Client: How does a small protein grip a surface where greasy side chains and exposed backbone lie among charged arginines? Any polar group it covers gives up water and needs a new partner. My target is a bacterial head-tail adaptor protein.

The target sequence: MAGHVPSGMMRLVMTAQNPVATVDAFGQAQESWLSFANIPVHIETANTEEGIGDGGVEVRTDWRILAAFHPSVTTRSRLLLVDNGVTRTFFIRGCWDRDQKRRRLEINAVEVTV

The starting design, a 77-residue minibinder: DKIYENEVGQIWLGPIKNEKAFDALISIIKKYDMEYDDAKDDNGAYYIAVLPDDDTTEELLQEIYDELLEAIEKYEQ

Co-folded model of the target and the binder:
Amino acid sequence: MAGHVPSGMMRLVMTAQNPVATVDAFGQAQESWLSFANIPVHIETANTEEGIGDGGVEVRTDWRILAAFHPSVTTRSRLLLVDNGVTRTFFIRGCWDRDQKRRRLEINAVEVTV
Amino acid sequence: DKIYENEVGQIWLGPIKNEKAFDALISIIKKYDMEYDDAKDDNGAYYIAVLPDDDTTEELLQEIYDELLEAIEKYEQ
């Protein structure tokens, strides 16, 4: 049941983005992100003991996220959640179509807090 | 755009800010017994993903899409 959400409320909307390369005025490659979908999601368990950052400048938290299958969501994608004007960023580490029916997607993502 | 069909036959809706429009859209989806996901964002906009199964024909998907579009045009601001 934890990995299977019935039809209805997923509770949160995340904006999905994929990386795009651009070239600045000096000819150097620049990484930017292009939004392509606003996805209803359900966030499940965080593994904070294992997913806490490396003790440096960033804090990293591992999350499991359940969403509708979207063909453009890959391990290169990230998800944004705007929560009371604060943007939380989740970098996808894995995504699975576990039943191979292209309906649901299970996502492991790392939230990075700076 | 507030409605589109993706390459795997899912129908995606949003942003929808009118609650009566949202209720009408959900009622249509339930009428066709379709699985769906929905959520409301921090600004009060609803998003819906309609998730057809393997047995859903292209003709049925088109019928559902047309009815959803008609409801959006009727209620959406």
């Amino acid at each position: 049941m934890a990995g299977h959400v019935p039809s209805g409320m997923m509770r949160l909307v995340m904006t999905a983005q994929n990386p795009v390369a651009t070239v600045d005025a000096f000819g150097q490659a620049q990484e930017s992100w292009l939004s392509f979908a606003n996805i209803p999601v359900h966030i499940e368990t965080a593994n904070t003991e294992e997913g806490i950052g490396d003790g440096g400048v960033e804090v990293r938290t591992d999350w499991r996220i359940l969403a509708a299958f979207h063909p453009s969501v890959t391990t290169r994608s990230r998800l944004l959640l705007v929560d009371n004007g604060v943007t939380r960023t989740f970098f996808i580490r894995g995504c699975w179509d576990r039943d191979q029916k292209r309906r649901r997607l299970e996502i492991n993502a790392v939230e990075v807090t700076v | 755009d507030k409605i589109y069909e993706n390459e795997v036959g899912q129908i995606w809706l949003g942003p929808i800010k009118n609650e009566k429009a949202f209720d009408a859209l959900i009622s249509i989806i339930k009428k066709y017994d379709m699985e769906y996901d929905d959520a409301k964002d921090d600004n009060g906009a609803y998003y819906i993903a309609v998730l057809p199964d393997d047995d859903t024909t292209e003709e049925l998907l088109q019928e559902i899409y047309d009815e959803l579009l008609e409801a959006i045009e009727k209620y959406e601001q």

Consultant: The structures and binding effects here all come from computation, not measurement. Each step mutates the binder and is compared with the best design so far.

Client: Is the variant with Asp37 to Asn, Asp41 to Tyr and Asp42 to Thr a weaker or stronger partner?

Consultant: Far weaker, it appears, with no reliable binding pose. The binder's Asp37 forms a salt bridge with target Arg104, which neutral Asn cannot. Asp41 against target Val13 and Asp42 at target Asn84 also change, so the blame is shared.

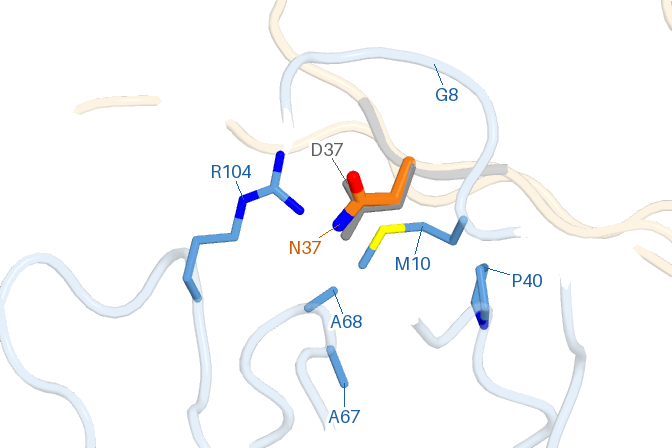
Asp37 to Asn on the earlier pose, near target Pro40, Ala68 and Arg104, with the old side chain gray, the new orange and the target blue. Only one of the repeated predictions is pictured each time, with dashes for its possible hydrogen bonds; the description keeps to bonds found in a majority of the models.

Client: True or false: Glu35 to Arg, Tyr47 to Arg and Asp54 to Tyr strengthen binding.

Consultant: False; predicted binding gets much weaker, and no clear pose emerges. Glu35 pairs with target Arg103 and Arg104, so reversing its charge probably brings repulsion. Tyr47's ring, which rests on target Val13 and Asn38, goes too.

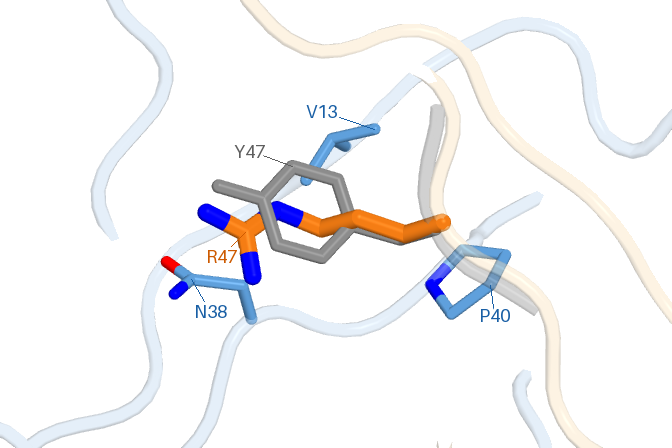
Tyr47 to Arg on the earlier pose, beside target Val13 and Asn38.

Client: Should I order Asn6 to Gln with Asp38 to Trp? Does it bind better or worse?

Consultant: Much worse in the prediction, with no settled pose. Asn6 only grazes target Pro71, and Asp38 the region around target Arg11. Such light contacts explain little, though Trp may be too bulky.

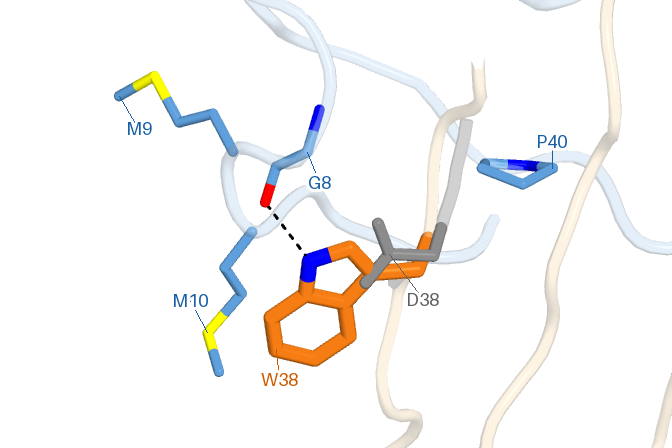
Asp38 to Trp near target Gly8, Met10 and Pro40.

Client: Evaluate Glu35 to Gln, Asp41 to Asn and Leu51 to Tyr.

Consultant: Predicted affinity decreases. Gln35 gives up the salt bridges to target Arg103 and Arg104, a likely cost. Asn41 still meets target Val13, while Tyr51 trades packing on target Arg104 for packing and a backbone hydrogen bond at Arg103.

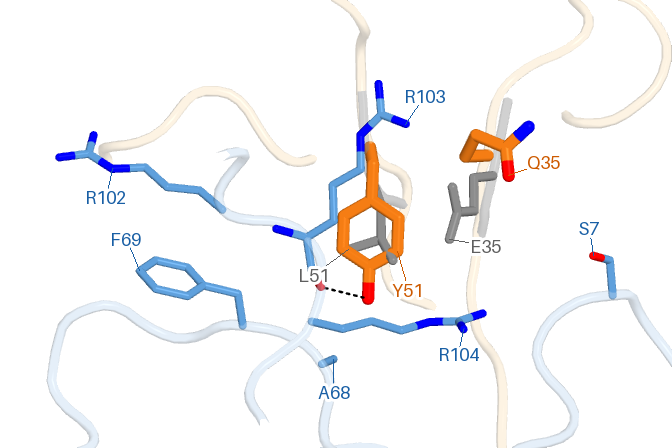
Leu51 to Tyr and Glu35 to Gln by target Ala68, Arg103 and Arg104.

Client: Could Gln10 to Trp, Asp38 to Asn and Ala39 to Asp give a tighter hold?

Consultant: No, a far looser hold is expected, without a dependable pose. Gln10 hydrogen-bonds to the backbone of target Phe69. Ala39, in the binder's third strand, nestles against target Arg11, Leu12 and Pro40, where Asp may not fit.

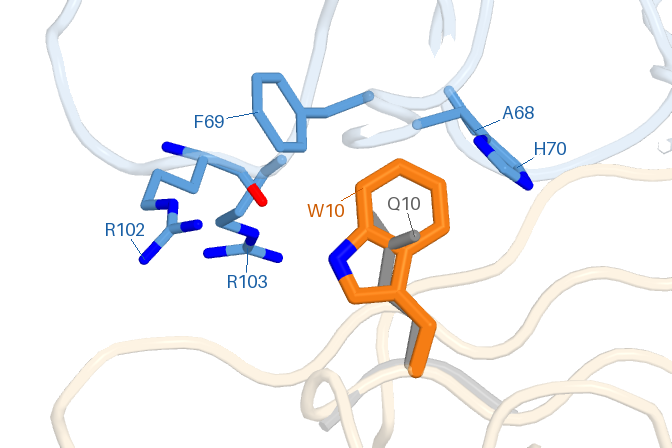
Gln10 to Trp on the earlier pose, near target Phe69 and Arg102.

Client: Assess whether Glu7 to Arg, Asp42 to Glu and Asp53 to Glu gain or lose affinity.

Consultant: Likely neither; predicted affinity holds. Position 7 lets go of target Pro71, and Glu42 packs on target Val82 instead of bonding to Asn84's backbone. Glu53 still just brushes target Arg103, whose hydrogen bond with the backbone of binder Pro52 is new. These loops seem tolerant, but the starting design stays.

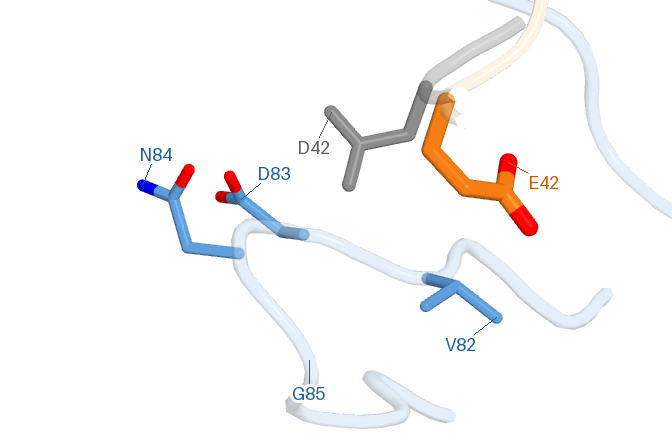
Asp42 to Glu beside target Val82, Asp83 and Asn84.

Client: Do Glu7 to Met, Glu35 to Thr and Tyr36 to Leu make a weaker or stronger partner?

Consultant: Much weaker, it appears, and the pose is uncertain. Thr35 cannot supply the charge that target Arg103 and Arg104 seem to favor. Replacing Tyr36, which lies on target Ser7 and Gly8, may add to the loss.

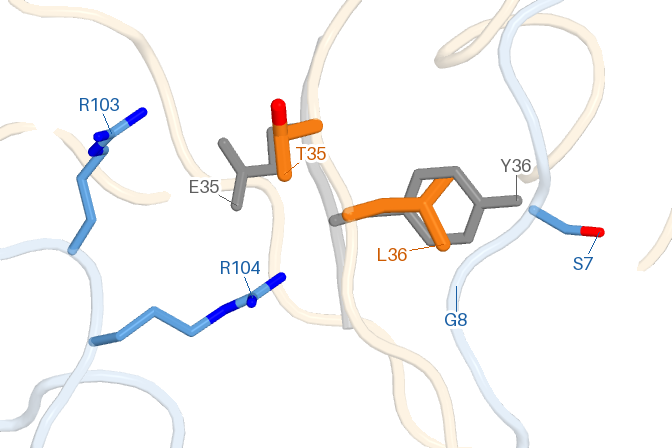
Glu35 to Thr and Tyr36 to Leu near target Ser7, Gly8, Arg103 and Arg104.

Client: True or false: Lys40 to Met with Asp53 to Tyr strengthens binding.

Consultant: True, predicted binding improves, and both mutations carry forward. Tyr53 packs against target Arg103, which Asp hardly reached; aromatic rings often sit well against arginine. The backbone of binder Pro52 also bonds to that arginine. Met40, like Lys, only skims target Arg11 and Val13.

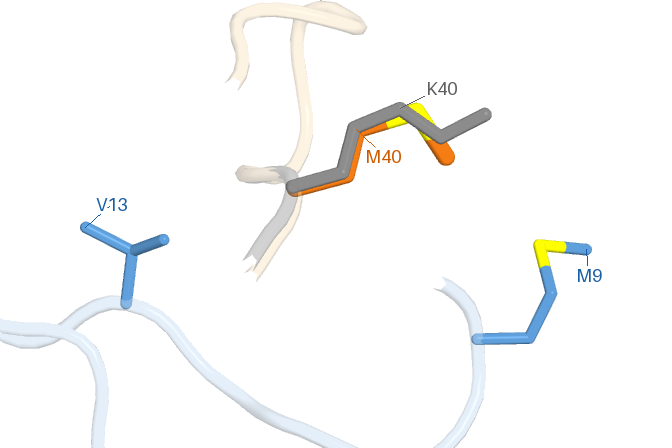
Lys40 to Met near target Met9 and Val13.

Client: If I order Val8 to Ala, Trp12 to Tyr and Phe22 to Tyr on top, is binding better or worse?

Consultant: Better, as modelled, making this the best design so far. Tyr12 keeps Trp's packing on target Ile39 and His70 and adds a hydrogen bond to Phe69's backbone, while binder Gln10 switches from that backbone to target Arg102's. Ala8 stays on target Phe69 and exchanges Arg102 for Pro71. Tyr22 merely grazes target Met10. The new bonding may help, but no mutation is isolated.

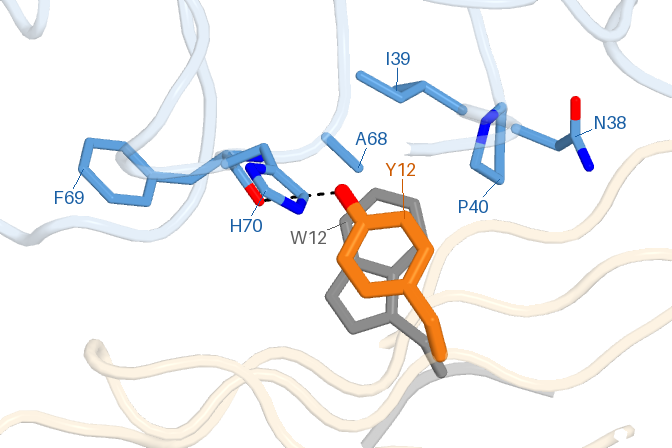
Trp12 to Tyr among target Ile39, Phe69 and His70.

Client: Evaluate Tyr12 to Phe, Ala39 to His and Leu51 to Glu.

Consultant: Predicted affinity decreases sharply, leaving no convincing pose. Phe lacks the hydroxyl for bonding to target Phe69, His may crowd target Leu12 and Pro40, and Glu replaces Leu's nonpolar contact with target Arg103 and Arg104. Any could be responsible.

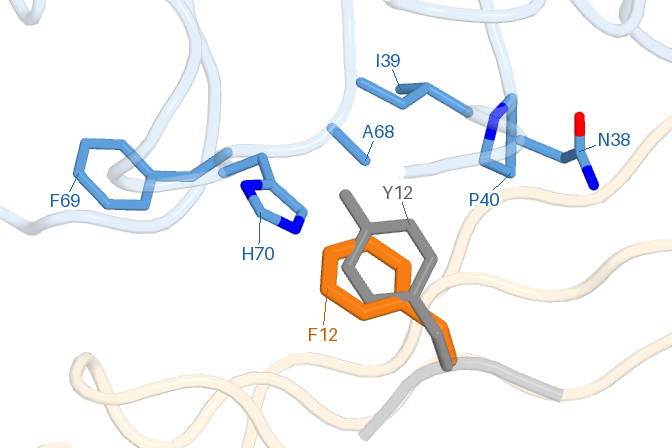
Tyr12 to Phe on the earlier pose, by target Ile39, Phe69 and His70.

Client: Could Asn6 to His and Gln10 to Trp tighten the hold?

Consultant: No, the computed hold is far looser. His6 leaves target Pro71. Trp10 reaches target Ala68 and Arg103 but abandons Gln's packing on Phe69 and bond to Arg102's backbone. Binder Ala8, Glu35 and Asp41 also lose packing, suggesting the ring displaces the interface.

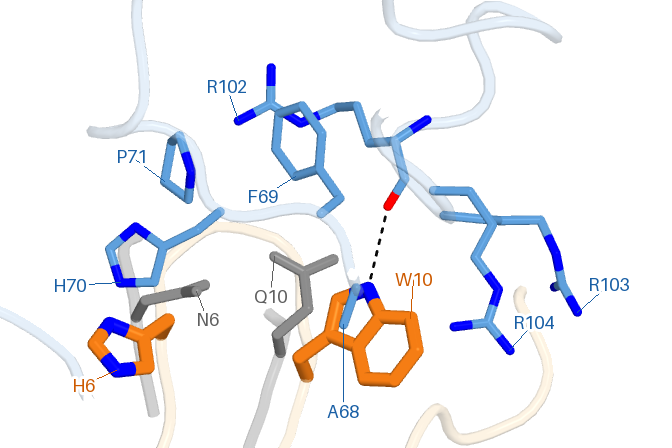
Gln10 to Trp and Asn6 to His near target Phe69, Pro71 and Arg102.

Client: Assess Ala45 to Asp with Tyr47 to His.

Consultant: Predicted affinity probably holds, so neither is kept. Position 45 has no lasting target contact either way, and His47 covers target Val13 and Asn38 as Tyr does. A smaller ring seems sufficient.

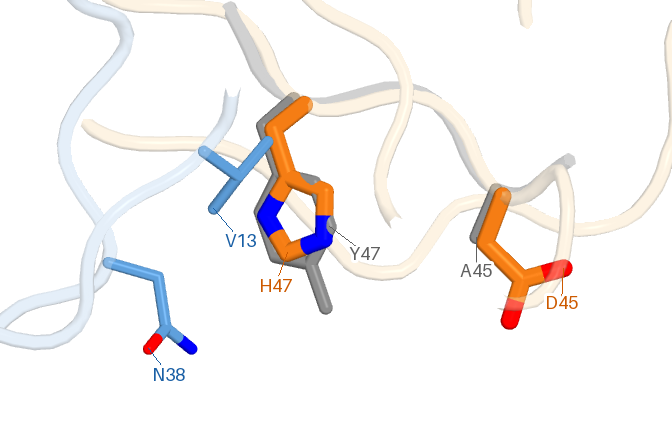
Tyr47 to His and Ala45 to Asp, with target Val13 and Asn38.

Client: Do Ala39 to Ile and Leu51 to Ile make a weaker or stronger partner?

Consultant: Far weaker, it appears, with no trustworthy pose. Both remain nonpolar, which points to shape. Like Asp and His, Ile probably overfills Ala39's space against target Arg11, Leu12 and Pro40, though altered branching at 51 could also hurt.

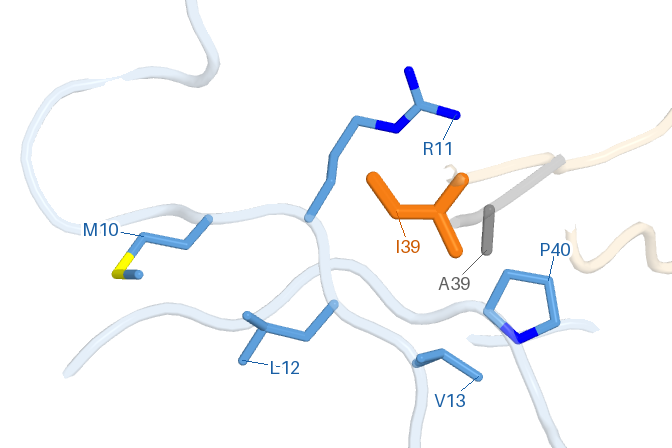
Ala39 to Ile against target Arg11, Leu12 and Pro40.

Client: True or false: Glu35 to Trp with Asp54 to Ile strengthens binding.

Consultant: False; predicted binding gets far weaker and the pose becomes doubtful. Asp54 only skirts target Lys101 and Arg103, so losing Glu35's salt bridges is the likelier cause. A ring seems no substitute for that charge.

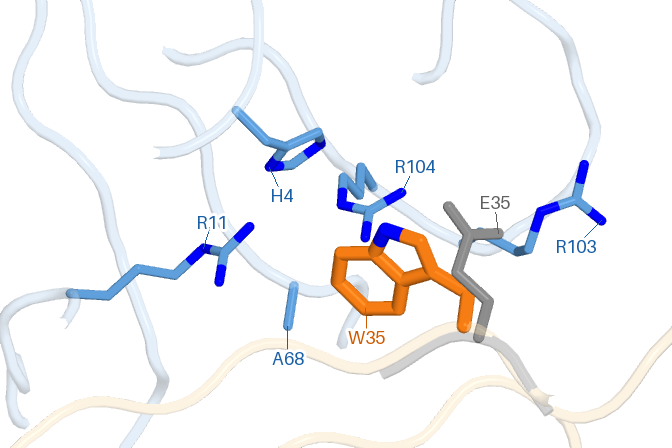
Glu35 to Trp on the earlier pose, near target Arg103 and Arg104.

Client: I'm considering Asp37 to Asn with Leu51 to Asn. Better or worse?

Consultant: Worse; modelled binding drops. Asp37 now bridges target Arg11 and Arg104, whereas Asn offers a neutral hydrogen bond to Arg104. Asn51 keeps only target Arg103, and binder Glu35 loses Arg104 too. The grip around that arginine seems to loosen as a whole.

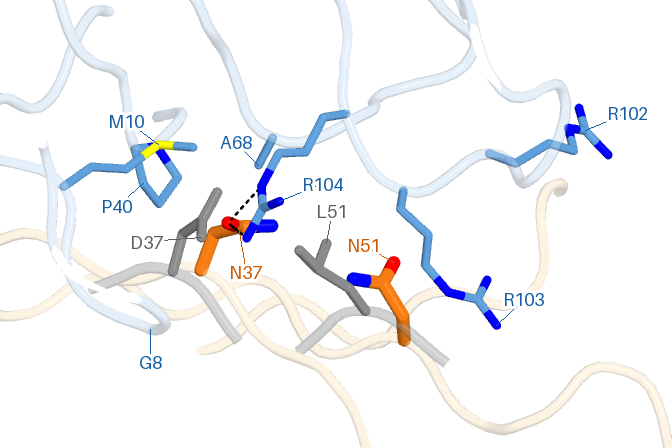
Asp37 to Asn and Leu51 to Asn near target Ala68, Arg103 and Arg104.

Client: Evaluate Leu13 to Ile, Met40 to Lys and Tyr47 to His.

Consultant: No discernible effect on predicted affinity, so nothing is adopted. Binder position 13 makes no steady contact, and His47 again keeps Tyr's partners. Lys40, like Met in this design, packs on target Met10 and pairs backbone to backbone with Arg11. That suggests Tyr53 mattered more than Met40 in their joint gain.

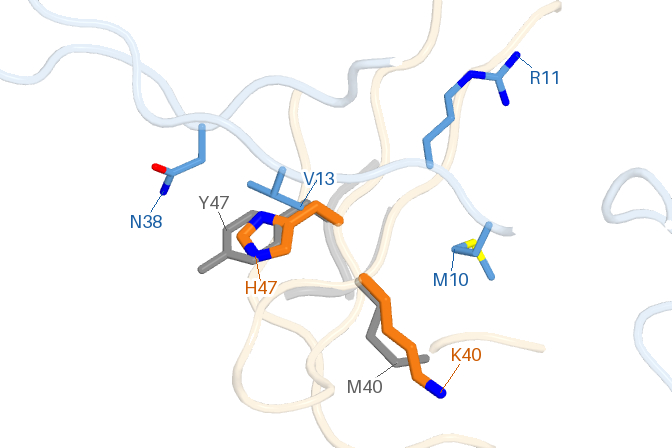
Met40 to Lys and Tyr47 to His with target Met10, Arg11, Val13 and Asn38.

Client: Could Ala8 to Arg and Tyr36 to Met give a tighter hold?

Consultant: No, a much looser one is predicted. Arg8 leaves target Phe69 and brings positive charge close to Arg102, probably repelling it, while binder Tyr12 slips off target Ile39. Met36, like Tyr here, scarcely reaches target Arg104.

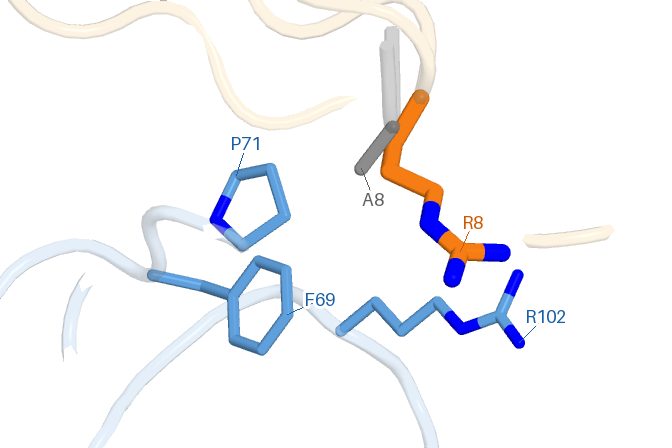
Ala8 to Arg beside target Phe69, Pro71 and Arg102.

Client: Which design comes out best, and what does this target want?

Consultant: The best combines Val8 to Ala, Trp12 to Tyr, Phe22 to Tyr, Lys40 to Met and Asp53 to Tyr. It is predicted to bind far better than the start, with a confidently modelled interface.

Its sequence: DKIYENEAGQIYLGPIKNEKAYDALISIIKKYDMEYDDAMDDNGAYYIAVLPYDDTTEELLQEIYDELLEAIEKYEQ

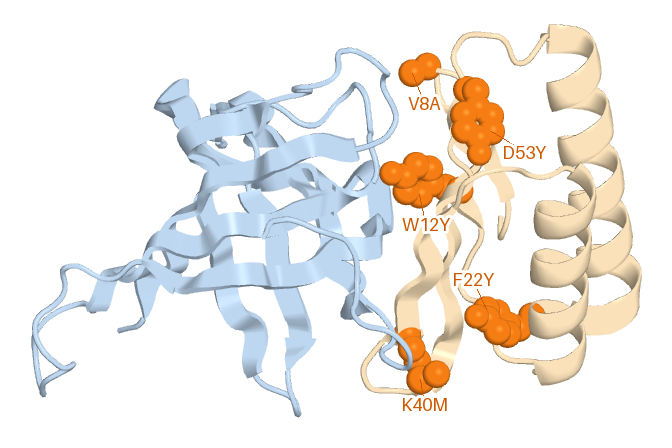
The final complex, target pale blue and binder pale orange, with side chains that differ from the start as orange spheres.

Consultant: Most mutations come in groups, so individual roles are inferred. The predictions favor acids at binder positions 35 and 37 facing target Arg11, Arg103 and Arg104, with Leu51 and Tyr53 packed alongside the latter two. They favor tiny Ala39 in the strand that pairs with target Arg11, and a ring at 47, Tyr or His, over target Val13. Around target Phe69, they favor a small nonpolar residue at 8, with Gln10 and Tyr12 satisfying exposed target backbone. Binder positions 40, 42 and 45 look more forgiving. Avoid removing the acids at 35 and 37, placing positive charge beside the target's arginines, replacing Leu51, or adding bulk at 10 and 39.